# Interface edits in an antibody Fv designed against a halobacterial cupin

The starting design was an antibody Fv modelled against an acidic surface of strands and loops on a cupin from Halobacteria. All structures and outcomes here were computed rather than measured, and real binding may differ.

Target: MTLDAGEAVAAHDHPEREIVLYLIEGAIELTLDDEEYDLTAGDIVRFDGRREVSPRAIEPSVALILLAERSSD

Starting design: VH: QVQLVQSGAEVKKPGASVKVSCRASGYTFTGDRISWVRQAPGQGLEWMGWINANSGVTDYSQKLQGRVTMTTDTSTNTVYMELRTLQSDDTAVYYCARESYDPRTKRRKGGLDVWGQGTTVTVSS VL: DVVMTQSPLSLPVTLGQPASISCRSSQSLLSSNSYLVANWFQQGPGQSPRRLIYKVSDRDSGVPDRFSGSGSGTDFTLKISRVEAEDVGVYYCMQHFQGRYTFGGGTKVEIK

Structure prediction before any mutation:
Amino acid sequence: MTLDAGEAVAAHDHPEREIVLYLIEGAIELTLDDEEYDLTAGDIVRFDGRREVSPRAIEPSVALILLAERSSD
Amino acid sequence: QVQLVQSGAEVKKPGASVKVSCRASGYTFTGDRISWVRQAPGQGLEWMGWINANSGVTDYSQKLQGRVTMTTDTSTNTVYMELRTLQSDDTAVYYCARESYDPRTKRRKGGLDVWGQGTTVTVSS
Amino acid sequence: DVVMTQSPLSLPVTLGQPASISCRSSQSLLSSNSYLVANWFQQGPGQSPRRLIYKVSDRDSGVPDRFSGSGSGTDFTLKISRVEAEDVGVYYCMQHFQGRYTFGGGTKVEIK
């Protein structure tokens, strides 16, 4: 995922997935439901795919996003 | 004793610029956003924009884009707001206000939890 | 273009009685990207604003229990269960949307 400064992804979810976001370069405002996080290069966030996620780049940003199937624990 | 301490009142003529300072006291900026909010006499609050006090990244209100510049000086724990091409309707009290940030969790707590005392800027011919 | 509409603009109340202030966002058509981040501020005469409520319903430190916030979607409410003389001032709601803040127009609370 590559975002230009000020670019955002509309709030969305990935039901039945676990999400890992690894920020390779840049800085991102990450919104998860009603919670807001500031991420910088090297940060890794892991969250339940049922949560609504909306990243917004503060600087030009590059992130790796992994969508894993949830185990039935 | 967390405080934001602003520079003193200013009187300006139309067309001039003003630069207001906001210094953190009782803590050091750790990734906080500092918003600037103004209030014209007898009017409500108007958000002008924010600056990340450590990175210098800014986001300005659409109304003021092109006239406002915010900067940070981390060595003095101070942010600045400069408003150019002043007109009489820019007469207001200018506040700085903090959005707190937890560097451990990377979480912003939202809102504007600490406010400066305000700086009165009067624009008169 | 997010607009926050507060009502009422003026609220005369009797000491010890409840008060209620409403705030509504105009962005309902695009609100799939809206987040429930309502904040409430109190500004006494000649004073800086003070945050009372953040994240819709969380009271700030030192804010009396008589203040409560609620809301969902685009409609938010601040309630004062029993108004005291020190509660006089102007109250503002604020919403955070896509990195930007928007204030309501304010509600002046007075003792009648």

Heavy- and light-chain residues carry the prefixes H: and L: and are numbered sequentially along each chain; target residues have no prefix.

CDR-H3 ran alongside a target strand, with backbone hydrogen bonds from H:K106 to D38 and H:R108 to E36. Salt bridges joined H:R107 to E35, H:R108 to E29, E36 and D38, H:R33 to E29, and H:D59 to R56. In the light chain, L:Y35 rested against D33 and L:H96 hydrogen-bonded to E36.

## 1. L:N33Y

L:N33Y left predicted affinity about the same and was not kept. The CDR-L1 asparagine had only grazed A11, and the tyrosine found no stable partner.

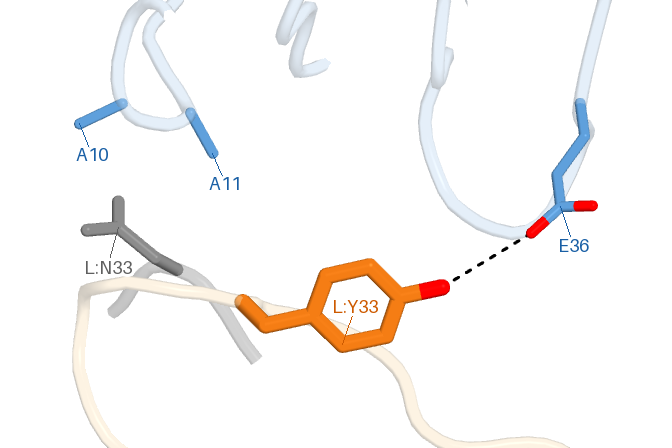
L:N33Y near A10, A11 and E36, with the old side chain gray, the new one orange and target residues blue. Here and below, any dashes link polar atoms that lie close in one sampled model; only those that persist from model to model count as bonds in the text.

## 2. L:V37F

With L:V37F, predicted affinity increased, and this candidate became the working design. The CDR-L1 valine had made no lasting contact, whereas phenylalanine lay against T31 and E36, suggesting that the larger ring bridged a gap. The pose shifted, adding hydrogen bonds from H:N52 to D38 and L:S31 to E52 but breaking the H:R108–D38 salt bridge.

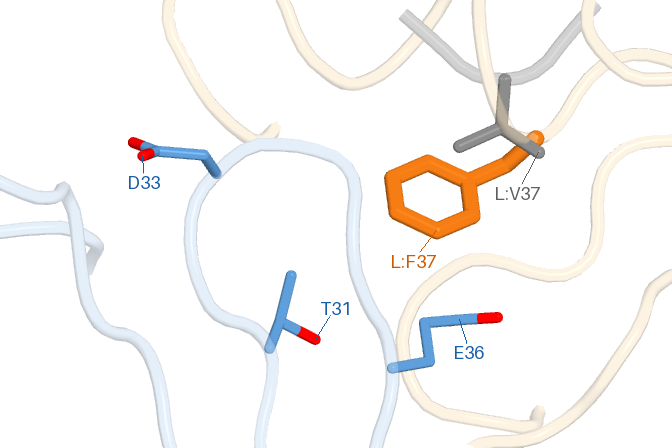
L:V37F beside T31, D33 and E36.

## 3. H:Y101T and L:N33Y

Together, H:Y101T and L:N33Y were predicted to improve binding, and both were carried forward. In CDR-H3, threonine gave up the tyrosine's contact with D38, while H:R108 regained its salt bridge there. L:N33 had by now come to touch D33, and L:Y33 extended that contact to D34 and E52. The shifted pose may have given the ring a surface it lacked in candidate 1, but neither edit could be credited alone.

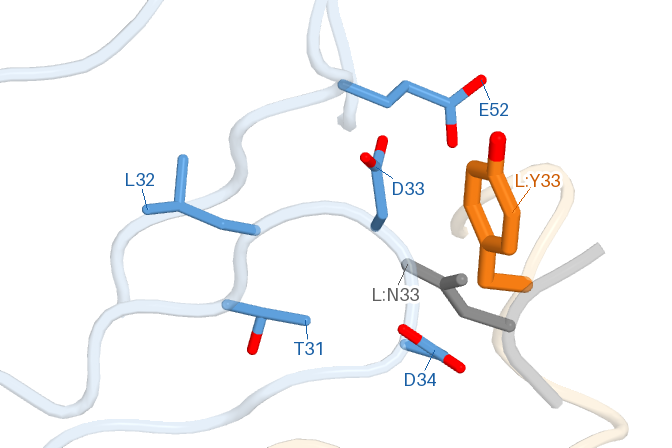
L:N33Y beside D33, D34 and E52.

## 4. H:R107K and L:F37R

Computed binding went down with H:R107K and L:F37R, and the pair was dropped. Lysine preserved the CDR-H3 contacts with E35 and Y37, including the E35 salt bridge. L:R37 formed a salt bridge with E36 but lost the ring's contact with D34. Hydrogen bonds to A11, D38 and E52 also disappeared, perhaps outweighing the added charge pairing.

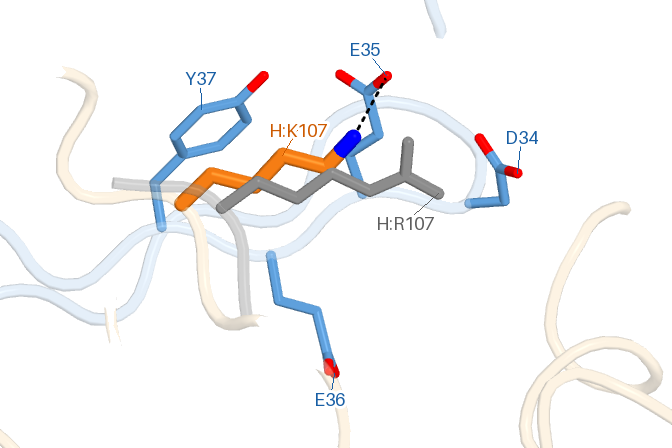
H:R107K near E35 and Y37.

## 5. L:D58N

L:D58N made no appreciable difference to computed binding and was set aside. Neither side chain at this CDR-L2 position engaged the target, which probably explains why removing a negative charge brought no benefit.

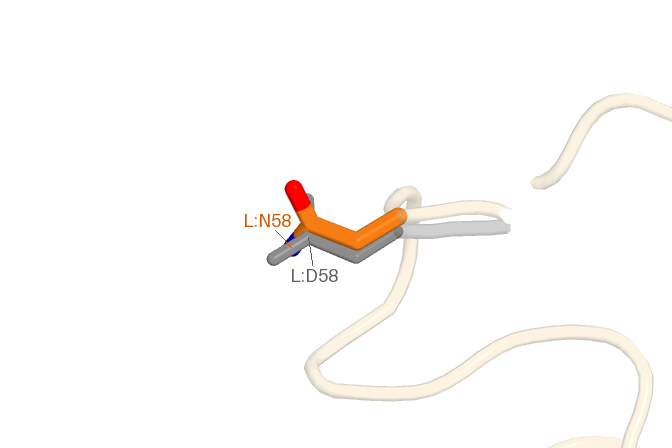
L:D58N, with no target residue close enough to draw.

## 6. L:Y33K and L:F37R

The candidate with L:Y33K and L:F37R was inferior to the working design by the score. Lysine still touched E52 and formed a salt bridge with D13, but left D33 and D34. Arginine again paired with E36, and the hydrogen bonds lost in candidate 4 were lost here too. Although acidic, this patch appeared to suit broad rings better than flexible, positive side chains.

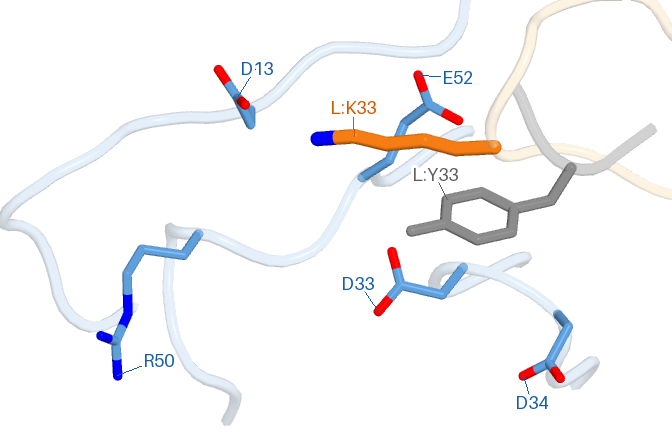
L:Y33K among D13, D33, D34 and E52.

## 7. H:R33K and H:T105E

Predicted affinity was lower after H:R33K and H:T105E, so neither was retained. The CDR-H1 lysine kept the salt bridges to E29 and D38, and the CDR-H3 glutamate, like threonine, only brushed Y37. The H:N52–D38 hydrogen bond was lost. Extra negative charge near an acidic surface may have hurt, but the contacts did not single out a cause.

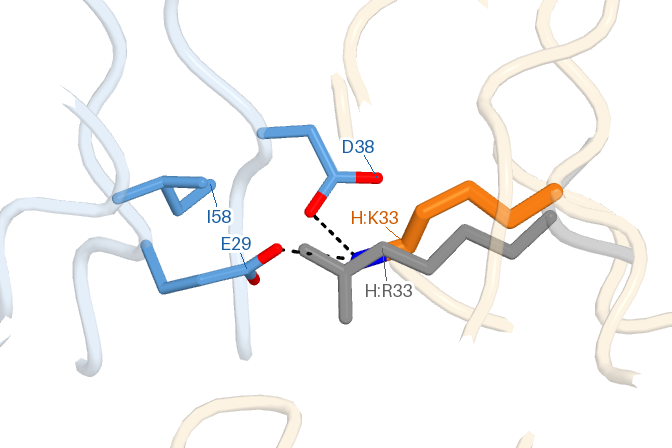
H:R33K near E29, D38 and I58.

## 8. H:R33N and L:F97N

H:R33N with L:F97N was predicted to impair binding severely and was rejected. The variant could not be placed reliably, leaving its contacts unknown. Small, neutral and polar, asparagine would be expected to replace neither the H:R33 salt bridges to E29 and D38 nor the CDR-L3 ring against T31.

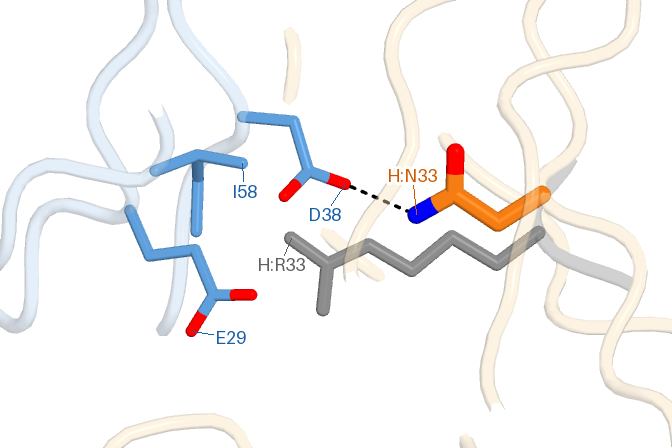
H:R33N shown with E29, D38 and I58.

## 9. L:L30W and L:F37Y

After L:L30W and L:F37Y, predicted affinity decreased sharply, and the working design stood. L:W30 lost the leucine's backbone hydrogen bond to A11, and L:Y37 only skimmed D34 and E36, where phenylalanine had sat closely. Hydrogen bonds from L:S32 to E52 and L:Q98 to E36 also vanished. Either the bulky indole or the added hydroxyl might have unseated CDR-L1.

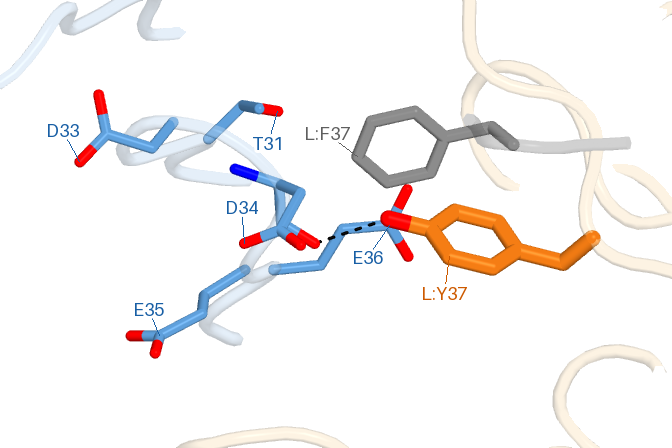
L:F37Y near T31, D34 and E36.

## 10. L:G99H

L:G99H alone sent computed binding far down and was discarded. The CDR-L3 glycine had lightly touched E29 and E36. Histidine pressed against E29 and R56, and neighbouring L:Q98 lost its backbone hydrogen bond to R56. The loop probably depended on glycine's small size or backbone freedom.

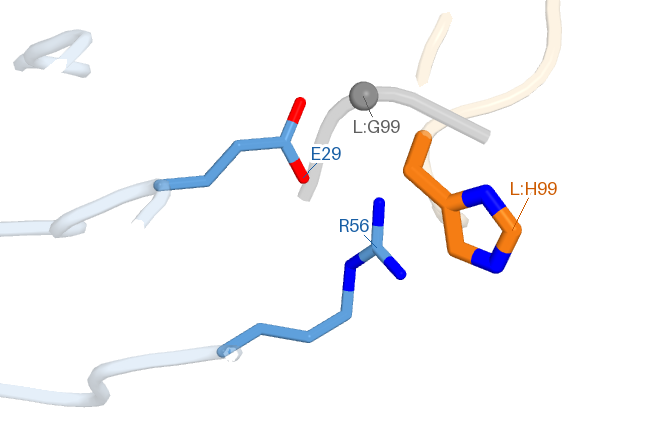
L:G99H beside E29 and R56.

## 11. H:T101Y and L:F37R

Combining H:T101Y with L:F37R lowered predicted affinity, and neither was adopted. The restored tyrosine contacted D38 and hydrogen-bonded to its backbone, while arginine again traded D34 contact for an E36 salt bridge. The H:N52–D38 and L:Q98–E36 hydrogen bonds were lost. Every candidate containing L:F37R had fared worse, implicating that edit, although it was never tested alone.

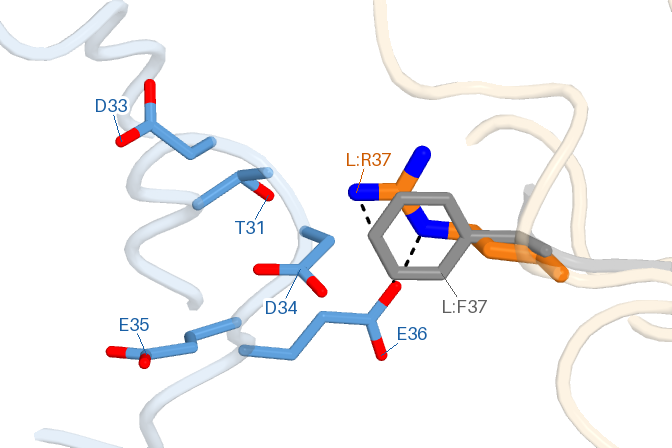
L:F37R near T31, D34 and E36.

## 12. L:F37W and L:G99D

L:F37W plus L:G99D was far inferior by the score and was not kept. No dependable binding arrangement emerged. Tryptophan may have been too large for the phenylalanine's place against D34 and E36, or aspartate may have been crowded and repelled where glycine had approached E29 and E36.

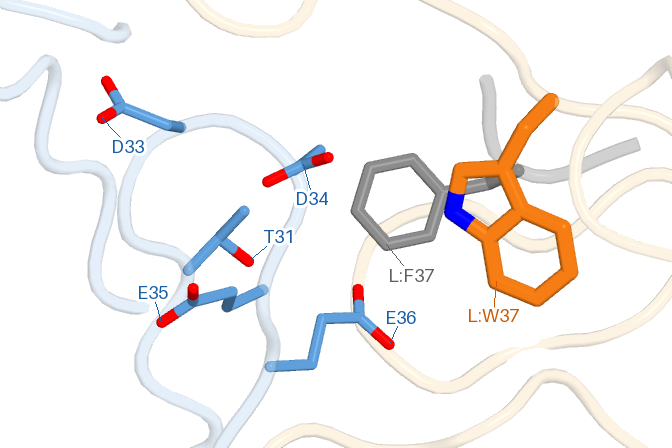
L:F37W near D34 and E36, with the variant laid onto the earlier design's pose.

## 13. L:Y33E and L:F97M

Predicted affinity was much lower with L:Y33E and L:F97M, and both were dropped. The complex was too uncertain for contacts to be assigned. Glutamate would plausibly be repelled by D33, D34 and E52, which the tyrosine had covered, while methionine removed the flat ring beside T31.

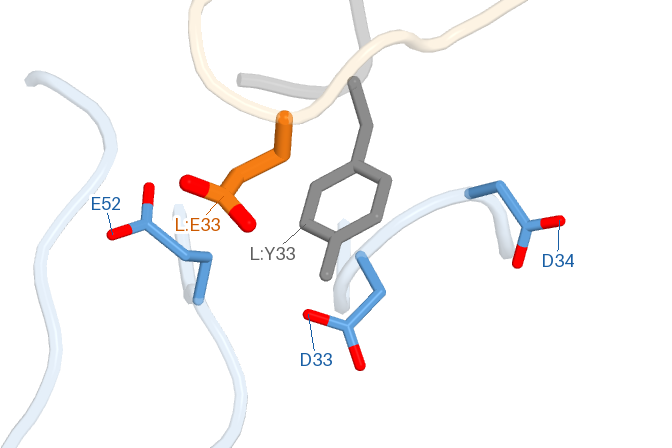
L:Y33E shown with D33, D34 and E52.

## 14. H:G31L

With H:G31L, computed binding held roughly level, so the working design stayed unchanged. The CDR-H1 glycine had made only marginal contact with D38, and leucine did not engage the target.

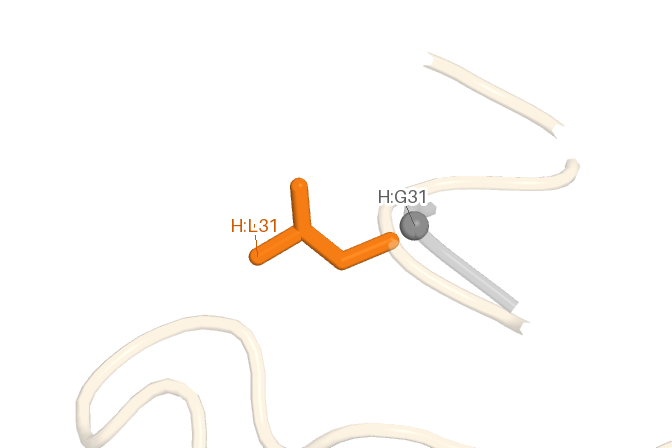
H:G31L, with no target residue within drawing range.

## 15. H:D59E and H:R108Y

H:D59E and H:R108Y brought a large decrease in predicted affinity and were rejected. The variant had no trustworthy placement. Previously, H:D59 in CDR-H2 had paired with R56 and touched I58, while H:R108 had bridged E29, E36 and D38. Losing that positive charge seemed the likelier cause, though the longer glutamate could have contributed.

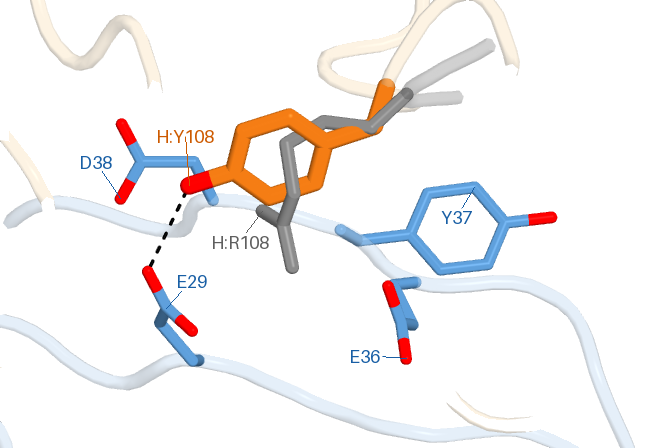
H:R108Y shown with E29, E36 and D38.

## 16. H:V57I and H:S100L

With H:V57I and H:S100L, computed binding went up, and both entered the working design. The CDR-H2 valine had sat against A27 and I58, whereas isoleucine made lighter contact with these, T40 and E59. Neither H:S100 nor H:L100 in CDR-H3 engaged the target. H:K106 gained a salt bridge to D43 and H:R108 settled against D38, while hydrogen bonds to D38 and A11 were lost. These indirect changes had also occurred in candidate 4, so the contacts did not explain the gain.

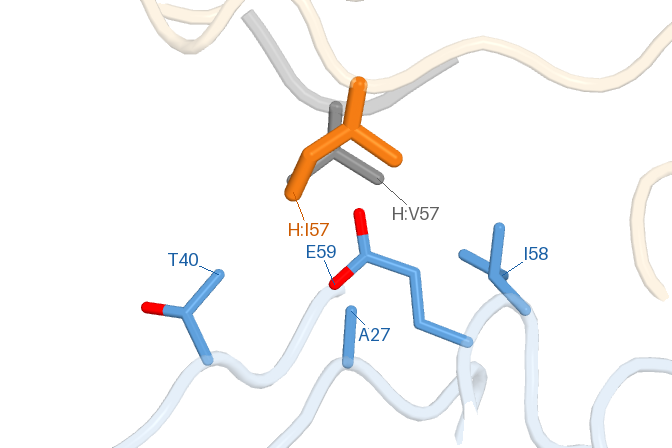
H:V57I among A27, T40, I58 and E59.

## 17. L:L29S and L:S31G

L:L29S and L:S31G were predicted to impair binding and were not retained. Neither L:L29 nor L:S29 held a target contact, and glycine lost the slight contacts of L:S31 with A11 and E52. In CDR-L3, L:F97 left T31 and L:Q98 lost hydrogen bonds to E36 and S54, suggesting that a looser CDR-L1 disturbed its neighbour.

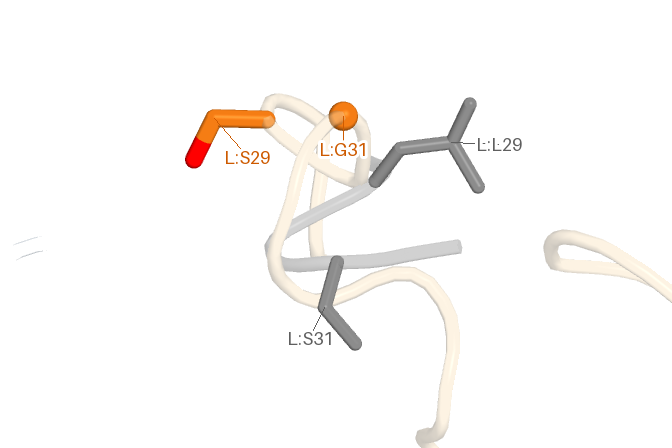
L:S31G and L:L29S, with the old binder laid onto the new pose and no target residue close enough to draw.

## Final design

Candidate 16 was the best overall, with far higher predicted affinity than the start and an interface modelled with moderate confidence. It carried H:V57I, H:S100L, H:Y101T, L:N33Y and L:V37F.

Final design: VH: QVQLVQSGAEVKKPGASVKVSCRASGYTFTGDRISWVRQAPGQGLEWMGWINANSGITDYSQKLQGRVTMTTDTSTNTVYMELRTLQSDDTAVYYCARELTDPRTKRRKGGLDVWGQGTTVTVSS VL: DVVMTQSPLSLPVTLGQPASISCRSSQSLLSSYSYLFANWFQQGPGQSPRRLIYKVSDRDSGVPDRFSGSGSGTDFTLKISRVEAEDVGVYYCMQHFQGRYTFGGGTKVEIK

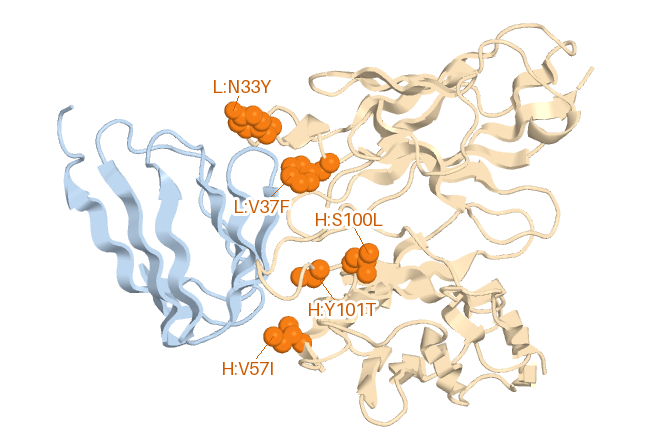
The final complex, with the target pale blue, the binder pale orange and side chains that differ from the start as orange spheres.

## What the predictions favored

The predictions favored basic heavy-chain residues facing the acidic strands: H:R33 at E29 and D38, H:K106 at D43, H:R107 at E35, and H:R108 at E29, E36 and D38. Backbone pairing by CDR-H3 and the salt bridge from H:D59 to R56 completed this arrangement.

In the light chain, they favored aromatic surfaces: L:F37 against T31, D34 and E36, L:Y33 over D33, D34 and E52, and L:F97 against T31. Glycine suited L:G99, beside the hydrogen bonds of L:Q98. Evidence was clearest for L:F37 and L:G99, where single edits changed the outcome.

The predictions argued against bulk at L:G99. Less certainly, because those edits came in pairs, they also disfavored replacing the aromatic residues with charged ones, enlarging L:F37, removing the charge of H:R33 or H:R108, adding acids near the target's carboxylates, and trimming CDR-L1 side chains. Even on this acidic target, extra salt bridges did not ensure higher predicted affinity.